# Shaping a minibinder against a glutamine amidotransferase domain

A cysteine near the amino terminus, the catalytic hallmark of this enzyme family, marked one edge of the binding site on the target, a bacterial glutamine amidotransferase type-2 domain-containing protein.

Target sequence: MCGIFGISGHADAATLTHLGLYSLQHRGQESAGIVSADVGGQAHGIRAMGLVGEKFGPEVLEKLKGSTAIGHTRYSTAGSSTIENAQPALVNFKGGHIALAHNGNLTNATEIRETLESVGSIFSSTMDSEVLVHRLARSTAAGPEAQMAEALQGVEGALRNKRSSRSNMR

Starting 69-residue minibinder: MKFKIEKIKGGGLKEYKIYDEDGDIVLLIFKFYGLYIVIIPKNEKNKNFIFQFEDDDDDDDKLDVYKIN

The predicted pose of the binder on its target:
Amino acid sequence: MCGIFGISGHADAATLTHLGLYSLQHRGQESAGIVSADVGGQAHGIRAMGLVGEKFGPEVLEKLKGSTAIGHTRYSTAGSSTIENAQPALVNFKGGHIALAHNGNLTNATEIRETLESVGSIFSSTMDSEVLVHRLARSTAAGPEAQMAEALQGVEGALRNKRSSRSNMR
Amino acid sequence: MKFKIEKIKGGGLKEYKIYDEDGDIVLLIFKFYGLYIVIIPKNEKNKNFIFQFEDDDDDDDKLDVYKIN
Repeated sequence: MCGIFGISGHADAATLTHLGLYSLQHRGQESAGIVSADVGGQAHGIRAMGLVGEKFGPEVLEKLKGSTAIGHTRYSTAGSSTIENAQPALVNFKGGHIALAHNGNLTNATEIRETLESVGSIFSSTMDSEVLVHRLARSTAAGPEAQMAEALQGVEGALRNKRSSRSNMR
Repeated sequence: MKFKIEKIKGGGLKEYKIYDEDGDIVLLIFKFYGLYIVIIPKNEKNKNFIFQFEDDDDDDDKLDVYKIN
């Protein structure tokens, strides 16, 4: 389970995103993250374990520049979570801004990564979702919707195992 | 409401397309096996909005979009 809050076209984008995430934290969240950017500009990001109000003070928020911001909170009923799972990641590309958050596995990411490496992609992380960044950058499809559809082609995923009988829980 | 939300579902992928009053796409959200992808397309017109997306355990995701200023 997660909450996403975002804002476009506001000078206080990161601060307002922080307030929006604060309203979501009533669910006992494990982690939060905020990314910010301007069109064509440098992306900025921060992630923390724990409560949004305790981890993102004014000094930290001043570093999150830009008129676009996207925030993510993750809630788990009994899960353990690490800072490595805290997201989002923000990417600027020719079609706009992309934020990625991932709570599962792309089960064939290694195969996709090897293919991308064979044609010249250079990876900076071990995150499964980095393969999508490279596919988006290579896409010649018209517009970000078609580009994402192309990037996801043949991608396989799995969620962390939740009990399927849990679907009849409230 | 000034925003139109189109929900598209197929093959383990959920897509949300959000249009402004002019018919321009201002927000795309994709949900794919625990992967969440948010795209704010490049736009020469300054489109001022906020959005909130909540993922629940069932198929009842909640997306709200509001104009600001």

All structures and outcomes here were computed by a prediction model, so real binding may differ.

Initially, binder strand 4 (residues 35–40) paired with the target strand around A99, and binder strand 5 (49–54) with the target strand around G6. Binder strands 2 and 3 faced the target helix bearing E145, M148 and L152. Each candidate was made from, and compared with, the best design so far, called the parent.

## Candidate 1

K17E/L28M/F51L/F53Y was a poorer predicted binder. Reversing the charge at binder position 17 replaced a salt bridge to target E145 with likely repulsion, and M28 no longer reached that glutamate. Leucine at 51 kept its backbone hydrogen bond but gave up packing against target I4 and F5, whereas Y53 preserved the old contacts. Either charge or lost packing could explain the result.

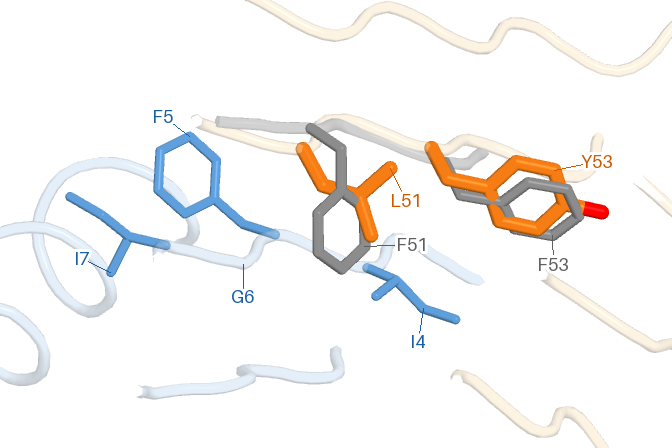
F51L/F53Y beside target I4, F5, G6 and I7, with old side chains in gray, new ones in orange and target residues in blue. Dashes in these pictures mark polar contacts in a single prediction; a bond that most other predictions lack is treated as absent in the text.

## Candidate 2

Y36I/N48P was predicted to improve binding and became the parent. On strand 4, tyrosine had rested against target C2 and I4. Isoleucine left C2, packed against target A101 and H102 as well as I4, and added a backbone hydrogen bond to H102. Beta-branched residues favor extended strands, which may have helped lengthen the pairing. In the loop, P48 touched target H10 as well as G9, so either substitution could have contributed.

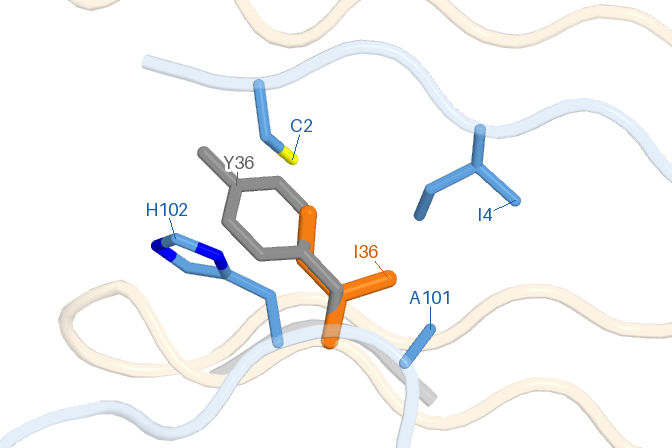
Y36I beside target C2, I4, A101 and H102.

## Candidate 3

F32M/L35V/F49D/I68V was a far poorer predicted binder, and could not be placed reliably on the target. In the parent, F32 and L35 had covered a largely nonpolar patch including target L106, L132 and L152, while F49 lay against target S8. Weaker coverage of that patch, or a charged aspartate with little preference for strands, may have undone the interface.

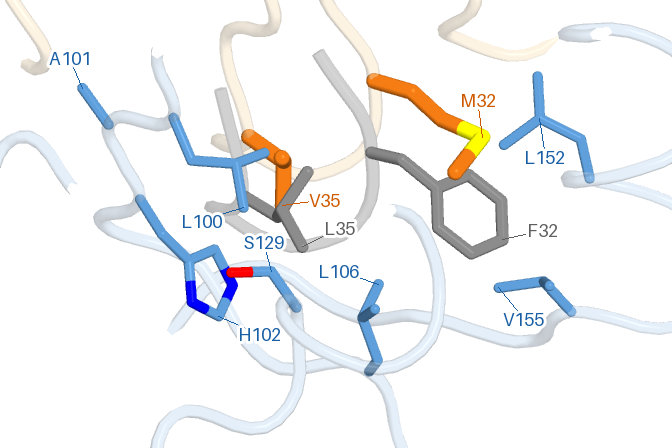
L35V/F32M near target H102, L106, S129, L152 and V155.

## Candidate 4

I36F/I68H was predicted to impair binding. Phenylalanine behaved like the original tyrosine, touching target C2 and losing the backbone hydrogen bond to target H102; binder Y33 also lost its bond to target N105. H68 gained a hydrogen bond to target H10 but left I7. The pattern suggested that a ring at 36 hindered the longer strand pairing.

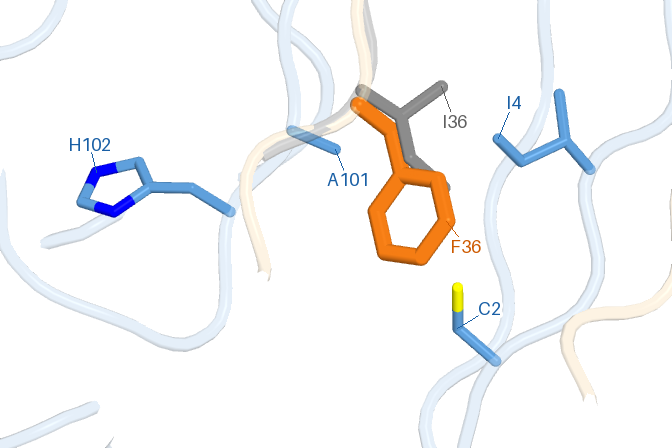
I36F among target C2, I4, A101 and H102.

## Candidate 5

F32I/I68V left predicted binding essentially unchanged, and the parent was kept. On strand 3, I32 still met target L152 but no longer L106 or V155, while V68 retained target H10 and lost I7. Binder Y33 picked up contact with target L106, perhaps compensating for the smaller neighbor.

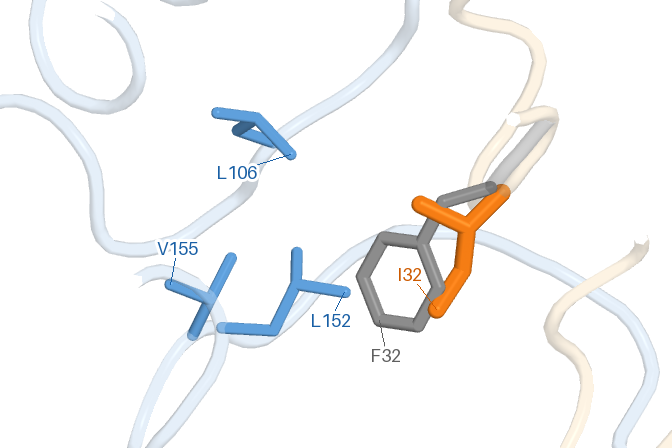
F32I facing target L106, L152 and V155.

## Candidate 6

E15D/F49L/F51Q/I68Y was predicted to impair binding severely, leaving no dependable bound arrangement. The parent's F51 had packed against target I4, G6 and I70, a nonpolar surface offering little to a glutamine amide. That mismatch was a plausible cause, although the ring at 49 disappeared too and the other substitutions could not be excluded.

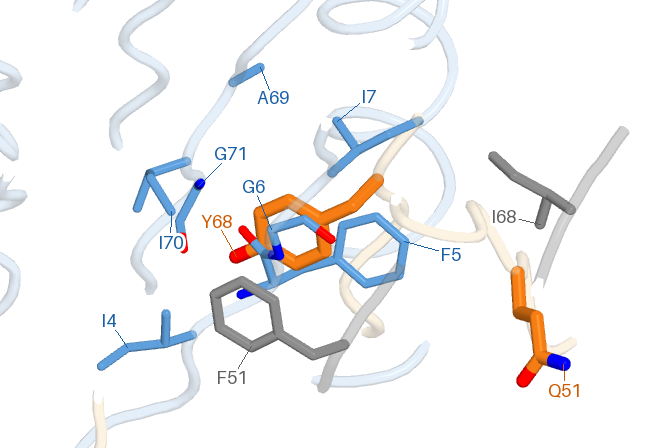
F51Q/I68Y laid onto the parent's pose, near target I4, G6, I7 and I70.

## Candidate 7

K17R/K42R/F51L/D57G gave a poorer predicted binder. R17 kept the positive charge but not the salt bridge to target E145, and L51 fell short of target I4 and I70. G57 gave up a faint contact with target M1. New hydrogen bonds from R42 to the backbone of target F93 and G95 apparently did not offset these losses.

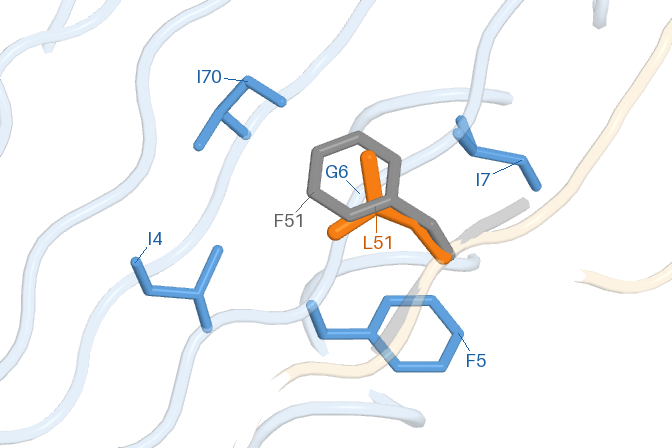
F51L beside target I4, G6 and I70.

## Candidate 8

With L13V/I37T/F49K/F51Y, the design became a much poorer predicted binder, its position on the target uncertain. Binder I37 had sat among target L100, L132 and M148, and L13 against target L152. Threonine at 37 and tyrosine at 51 would bring hydroxyls into oily surroundings, a possible cost alongside the shorter side chain at 13 and the new charge at 49.

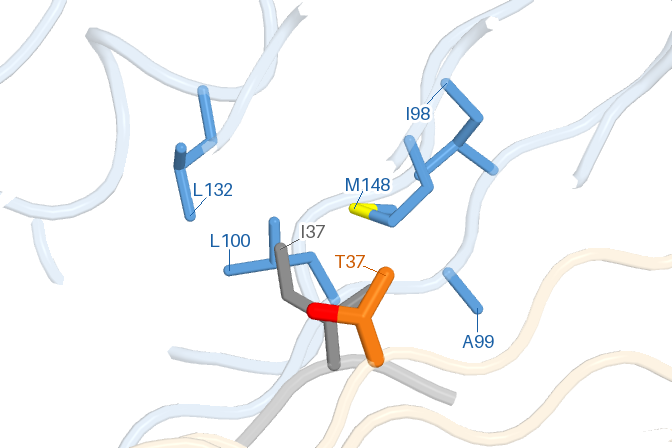
I37T near target L100, L132 and M148.

## Candidate 9

I36Q/D57N was predicted to impair binding. Q36 still touched target I4 but lost packing against A101 and H102, along with the backbone bond to H102. Since binder D57 had only grazed target M1, losing that contact seemed less important than the shortened strand pairing.

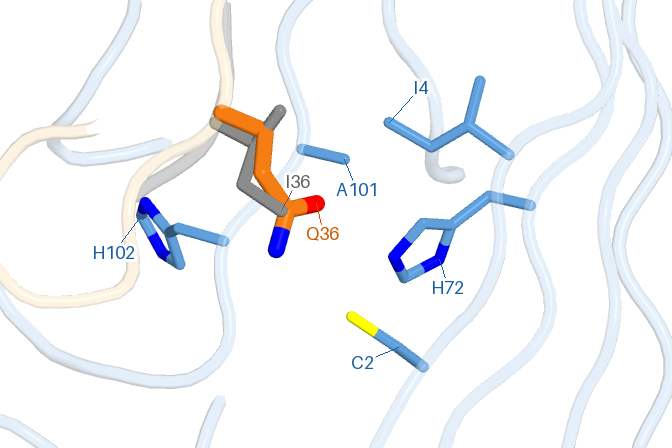
I36Q among target C2, I4, H72, A101 and H102.

## Candidate 10

Y33P/L35T/F53D/D55S produced a far poorer predicted binder. Proline, which constrains the backbone and has no amide hydrogen, lost position 33's bond to target N105. T35 withdrew from target L106, S129 and L132. D53 and S55 kept their backbone bonds to target I4 and C2 but stopped packing against them, suggesting that strand pairing needed side-chain support.

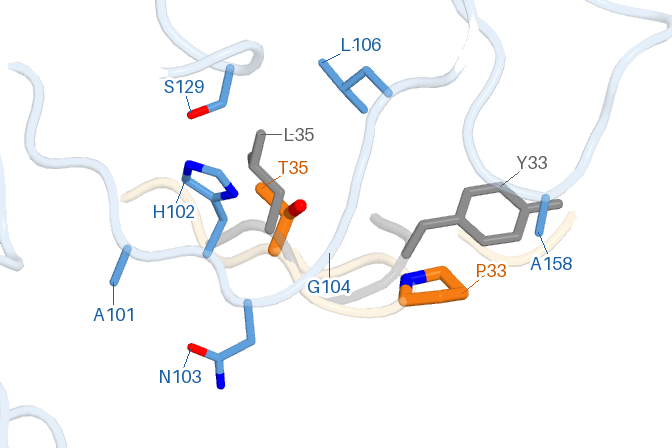
Y33P/L35T near target H102, L106, S129 and A158.

## Candidate 11

L28Q/F32Y/I36L/I37K was a poorer predicted binder. Q28 left target P144, and Y32 retained only target L152. Leucine at 36 lost the bond to target H102 despite matching isoleucine in size, pointing to the importance of where the side chain branches. K37 still packed against target L100 and M148, but placing a charge there was probably costly.

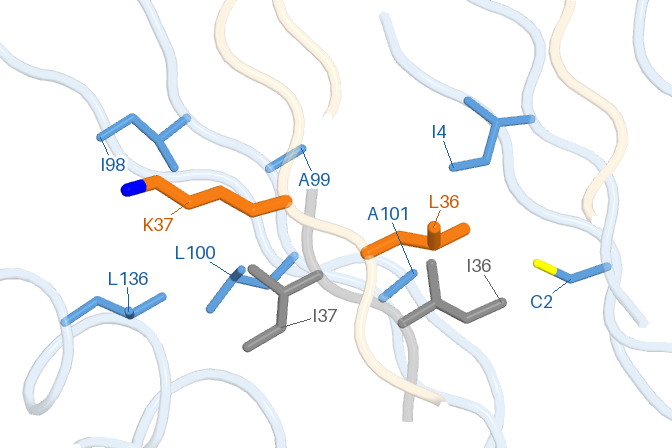
I36L/I37K beside target I4, I98, L100, A101 and L136.

## Candidate 12

V38I/I39R/K42P/D57E was a better predicted binder and became the parent, carrying Y36I/N48P with it. On strand 4, the larger I38 added packing against target I4 and A101. R39 kept contact with target F93, reached P144 and hydrogen-bonded to Q147, illustrating how arginine can pack with its stem and bond with its tip.

In the loops, P42 stayed against target G95, while the longer E57 traded a glancing contact with target M1 for a salt bridge to K162. Binder N43 also gained hydrogen bonding to target S8. No single substitution could be credited.

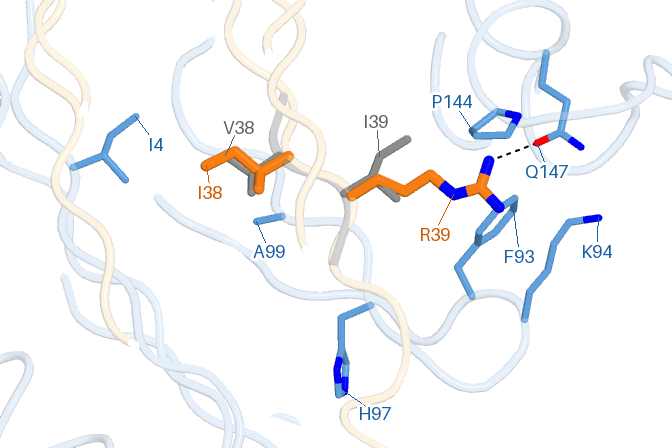
I39R/V38I near target I4, F93, A99, P144 and Q147.

## Candidate 13

D59E/N69S made no appreciable difference to predicted binding and was not carried forward. Neither acid at binder position 59 engaged the target steadily. Position 69 bonded to target H10 through its backbone, which serine could do as readily as asparagine.

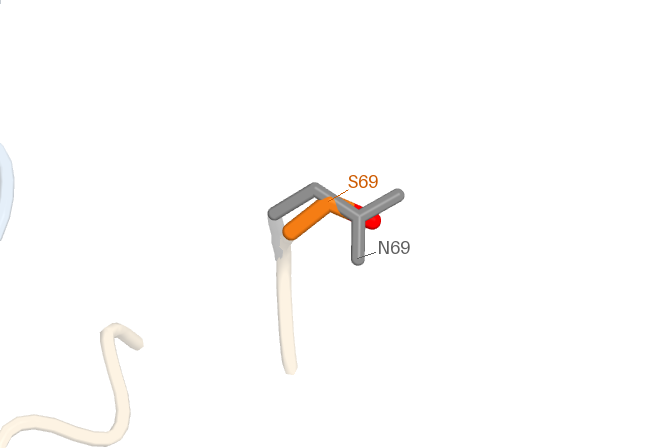
N69S, with no target residue near enough to be drawn.

## Candidate 14

L13F/L35K/P48L/I68A was predicted to impair binding greatly. K35 formed hydrogen bonds and a salt bridge to target D128 but lost target L132. F13 left target M148 and L152, A68 left target I7 and H10, and L48 shifted from target G9 toward I7. The new polar contacts apparently could not repay the lost hydrophobic packing.

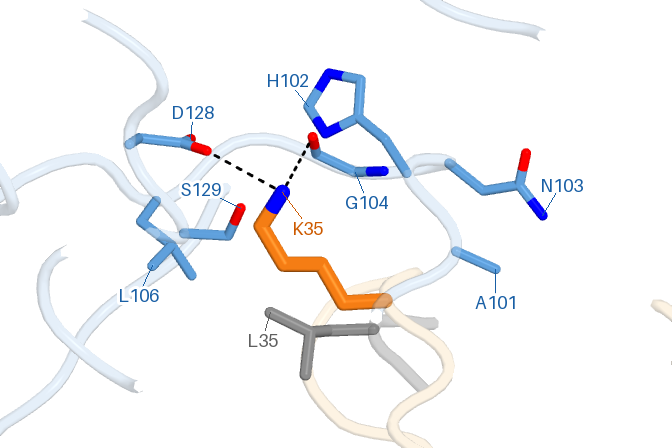
L35K among target H102, G104, L106, D128 and S129.

## Candidate 15

N43P/D56E yielded a poorer predicted binder. Asparagine in this binder loop had hydrogen-bonded to target S8 and touched G9; proline, unable to donate a hydrogen bond, rested against target V39 instead. E56 made a salt bridge to target R27 where aspartate had made no lasting contact, but the lost loop anchor may have mattered more.

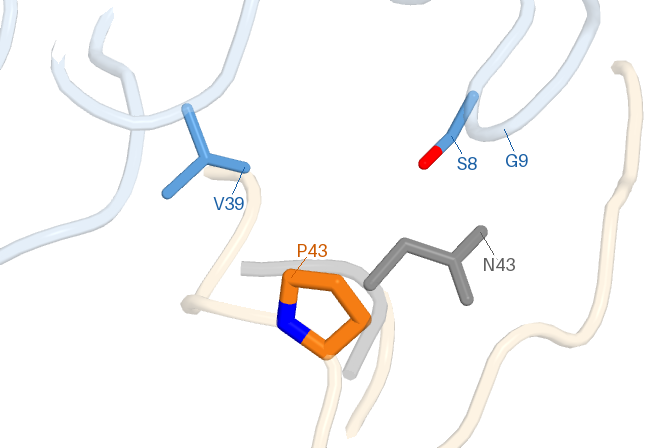
N43P near target S8, G9 and V39.

## Candidate 16

E15H/Y33H/I36F/F51P was a far poorer predicted binder, with no trustworthy complex to inspect. F51 had paired through its backbone with target G6, and proline in mid-strand probably disrupted that pairing. Replacing I36 and Y33 may also have disturbed bonds to target H102 and N105. Any benefit from removing E15's charge near target E145 was hidden.

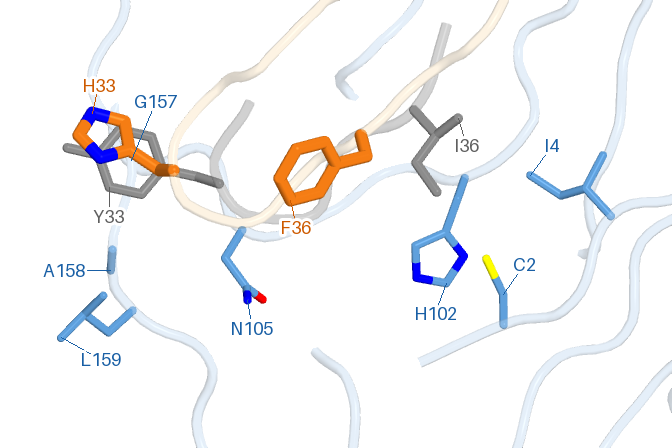
I36F/Y33H laid onto the parent's pose, near target C2, I4, H102, N105 and A158.

## Candidate 17

I36V/F53Y was predicted to impair binding. Valine, also beta-branched, preserved the backbone bonds to target A101 and H102 but no longer packed against A101. Y53 met target I4 just as phenylalanine had. The missing carbon or the added hydroxyl might have been responsible; the contacts did not settle which.

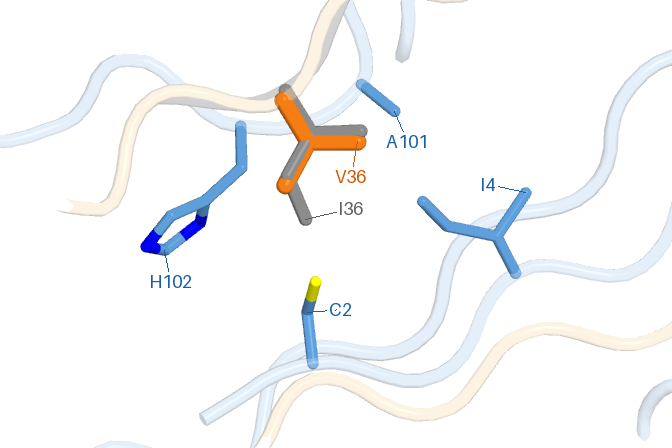
I36V beside target C2, I4, A101 and H102.

## Candidate 18

P42H/F49M/I50H/Q52Y made a much poorer predicted binder. Along strand 5, M49 stopped packing against target S8, H50 lost target F5, and Y52 gained contact with target G3 and F5 at the expense of a hydrogen bond to S23. H42 moved from target G95 to V39. The combined changes probably spoiled the fit of strand 5.

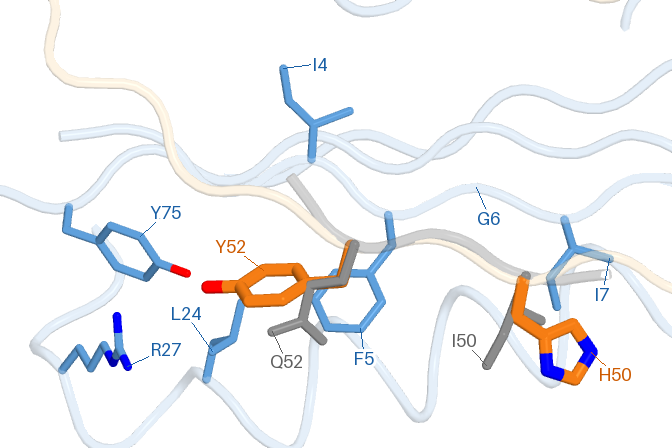
Q52Y/I50H near target F5, I7, L24 and R27.

## Candidate 19

L35Y/I38Y/R39A/I50V was predicted to impair binding sharply. Y35 lost target N103 and L132, Y38 lost target A101, and the unchanged binder I36 stopped packing against target I4 and A101, suggesting that the rings crowded strand 4. A39 could not hydrogen-bond to target Q147 and only brushed its surroundings. V50 retained target F5 and I7.

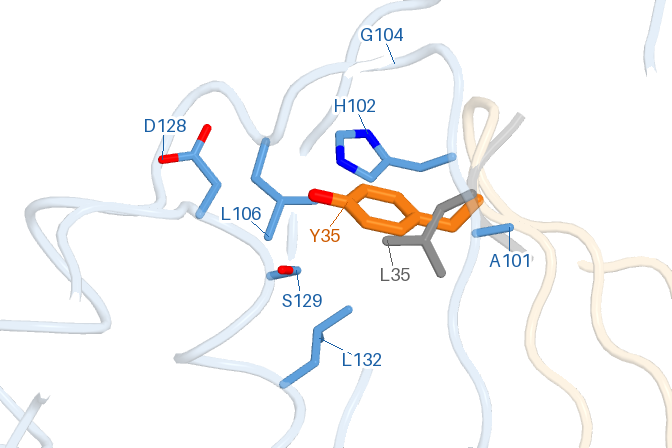
L35Y among target H102, L106, S129 and L132.

## The final design and what the target favored

Candidate 12 was the best design overall. Carrying Y36I/V38I/I39R/K42P/N48P/D57E, it was a better predicted binder than the start and had a confidently modelled interface.

Final sequence: MKFKIEKIKGGGLKEYKIYDEDGDIVLLIFKFYGLIIIRIPPNEKNKPFIFQFEDDEDDDDKLDVYKIN

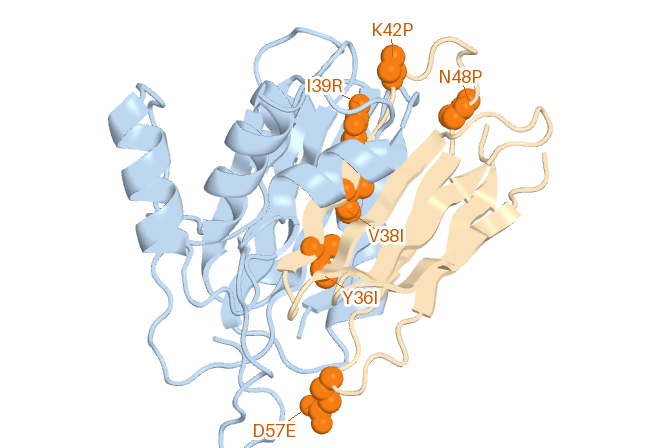
The final complex, with the target in pale blue, the binder in pale orange and side chains that differ from the start as orange spheres.

The predictions favored pairing binder strands 4 and 5 with the target's strands, backed by well-fitted hydrophobic side chains. Because substitutions always came in groups, individual preferences remained inferences. Strand 4 did best with leucine at 35, isoleucines at 36–38 and arginine at 39. Strand 5 did best with phenylalanines at 49, 51 and 53, isoleucine at 50 and glutamine at 52. Around this core, binder K17, Y33, N43 and E57 supplied polar links to target E145, N105, S8 and K162, respectively.

The predictions argued against aromatic or non-beta-branched residues at binder position 36, polar or charged residues at 35 and 37, bulky rings at 35 and 38, proline at 33, 43 or 51, and replacing the strand 5 phenylalanines. They favored new salt bridges only where the existing packing and hydrogen bonds largely survived.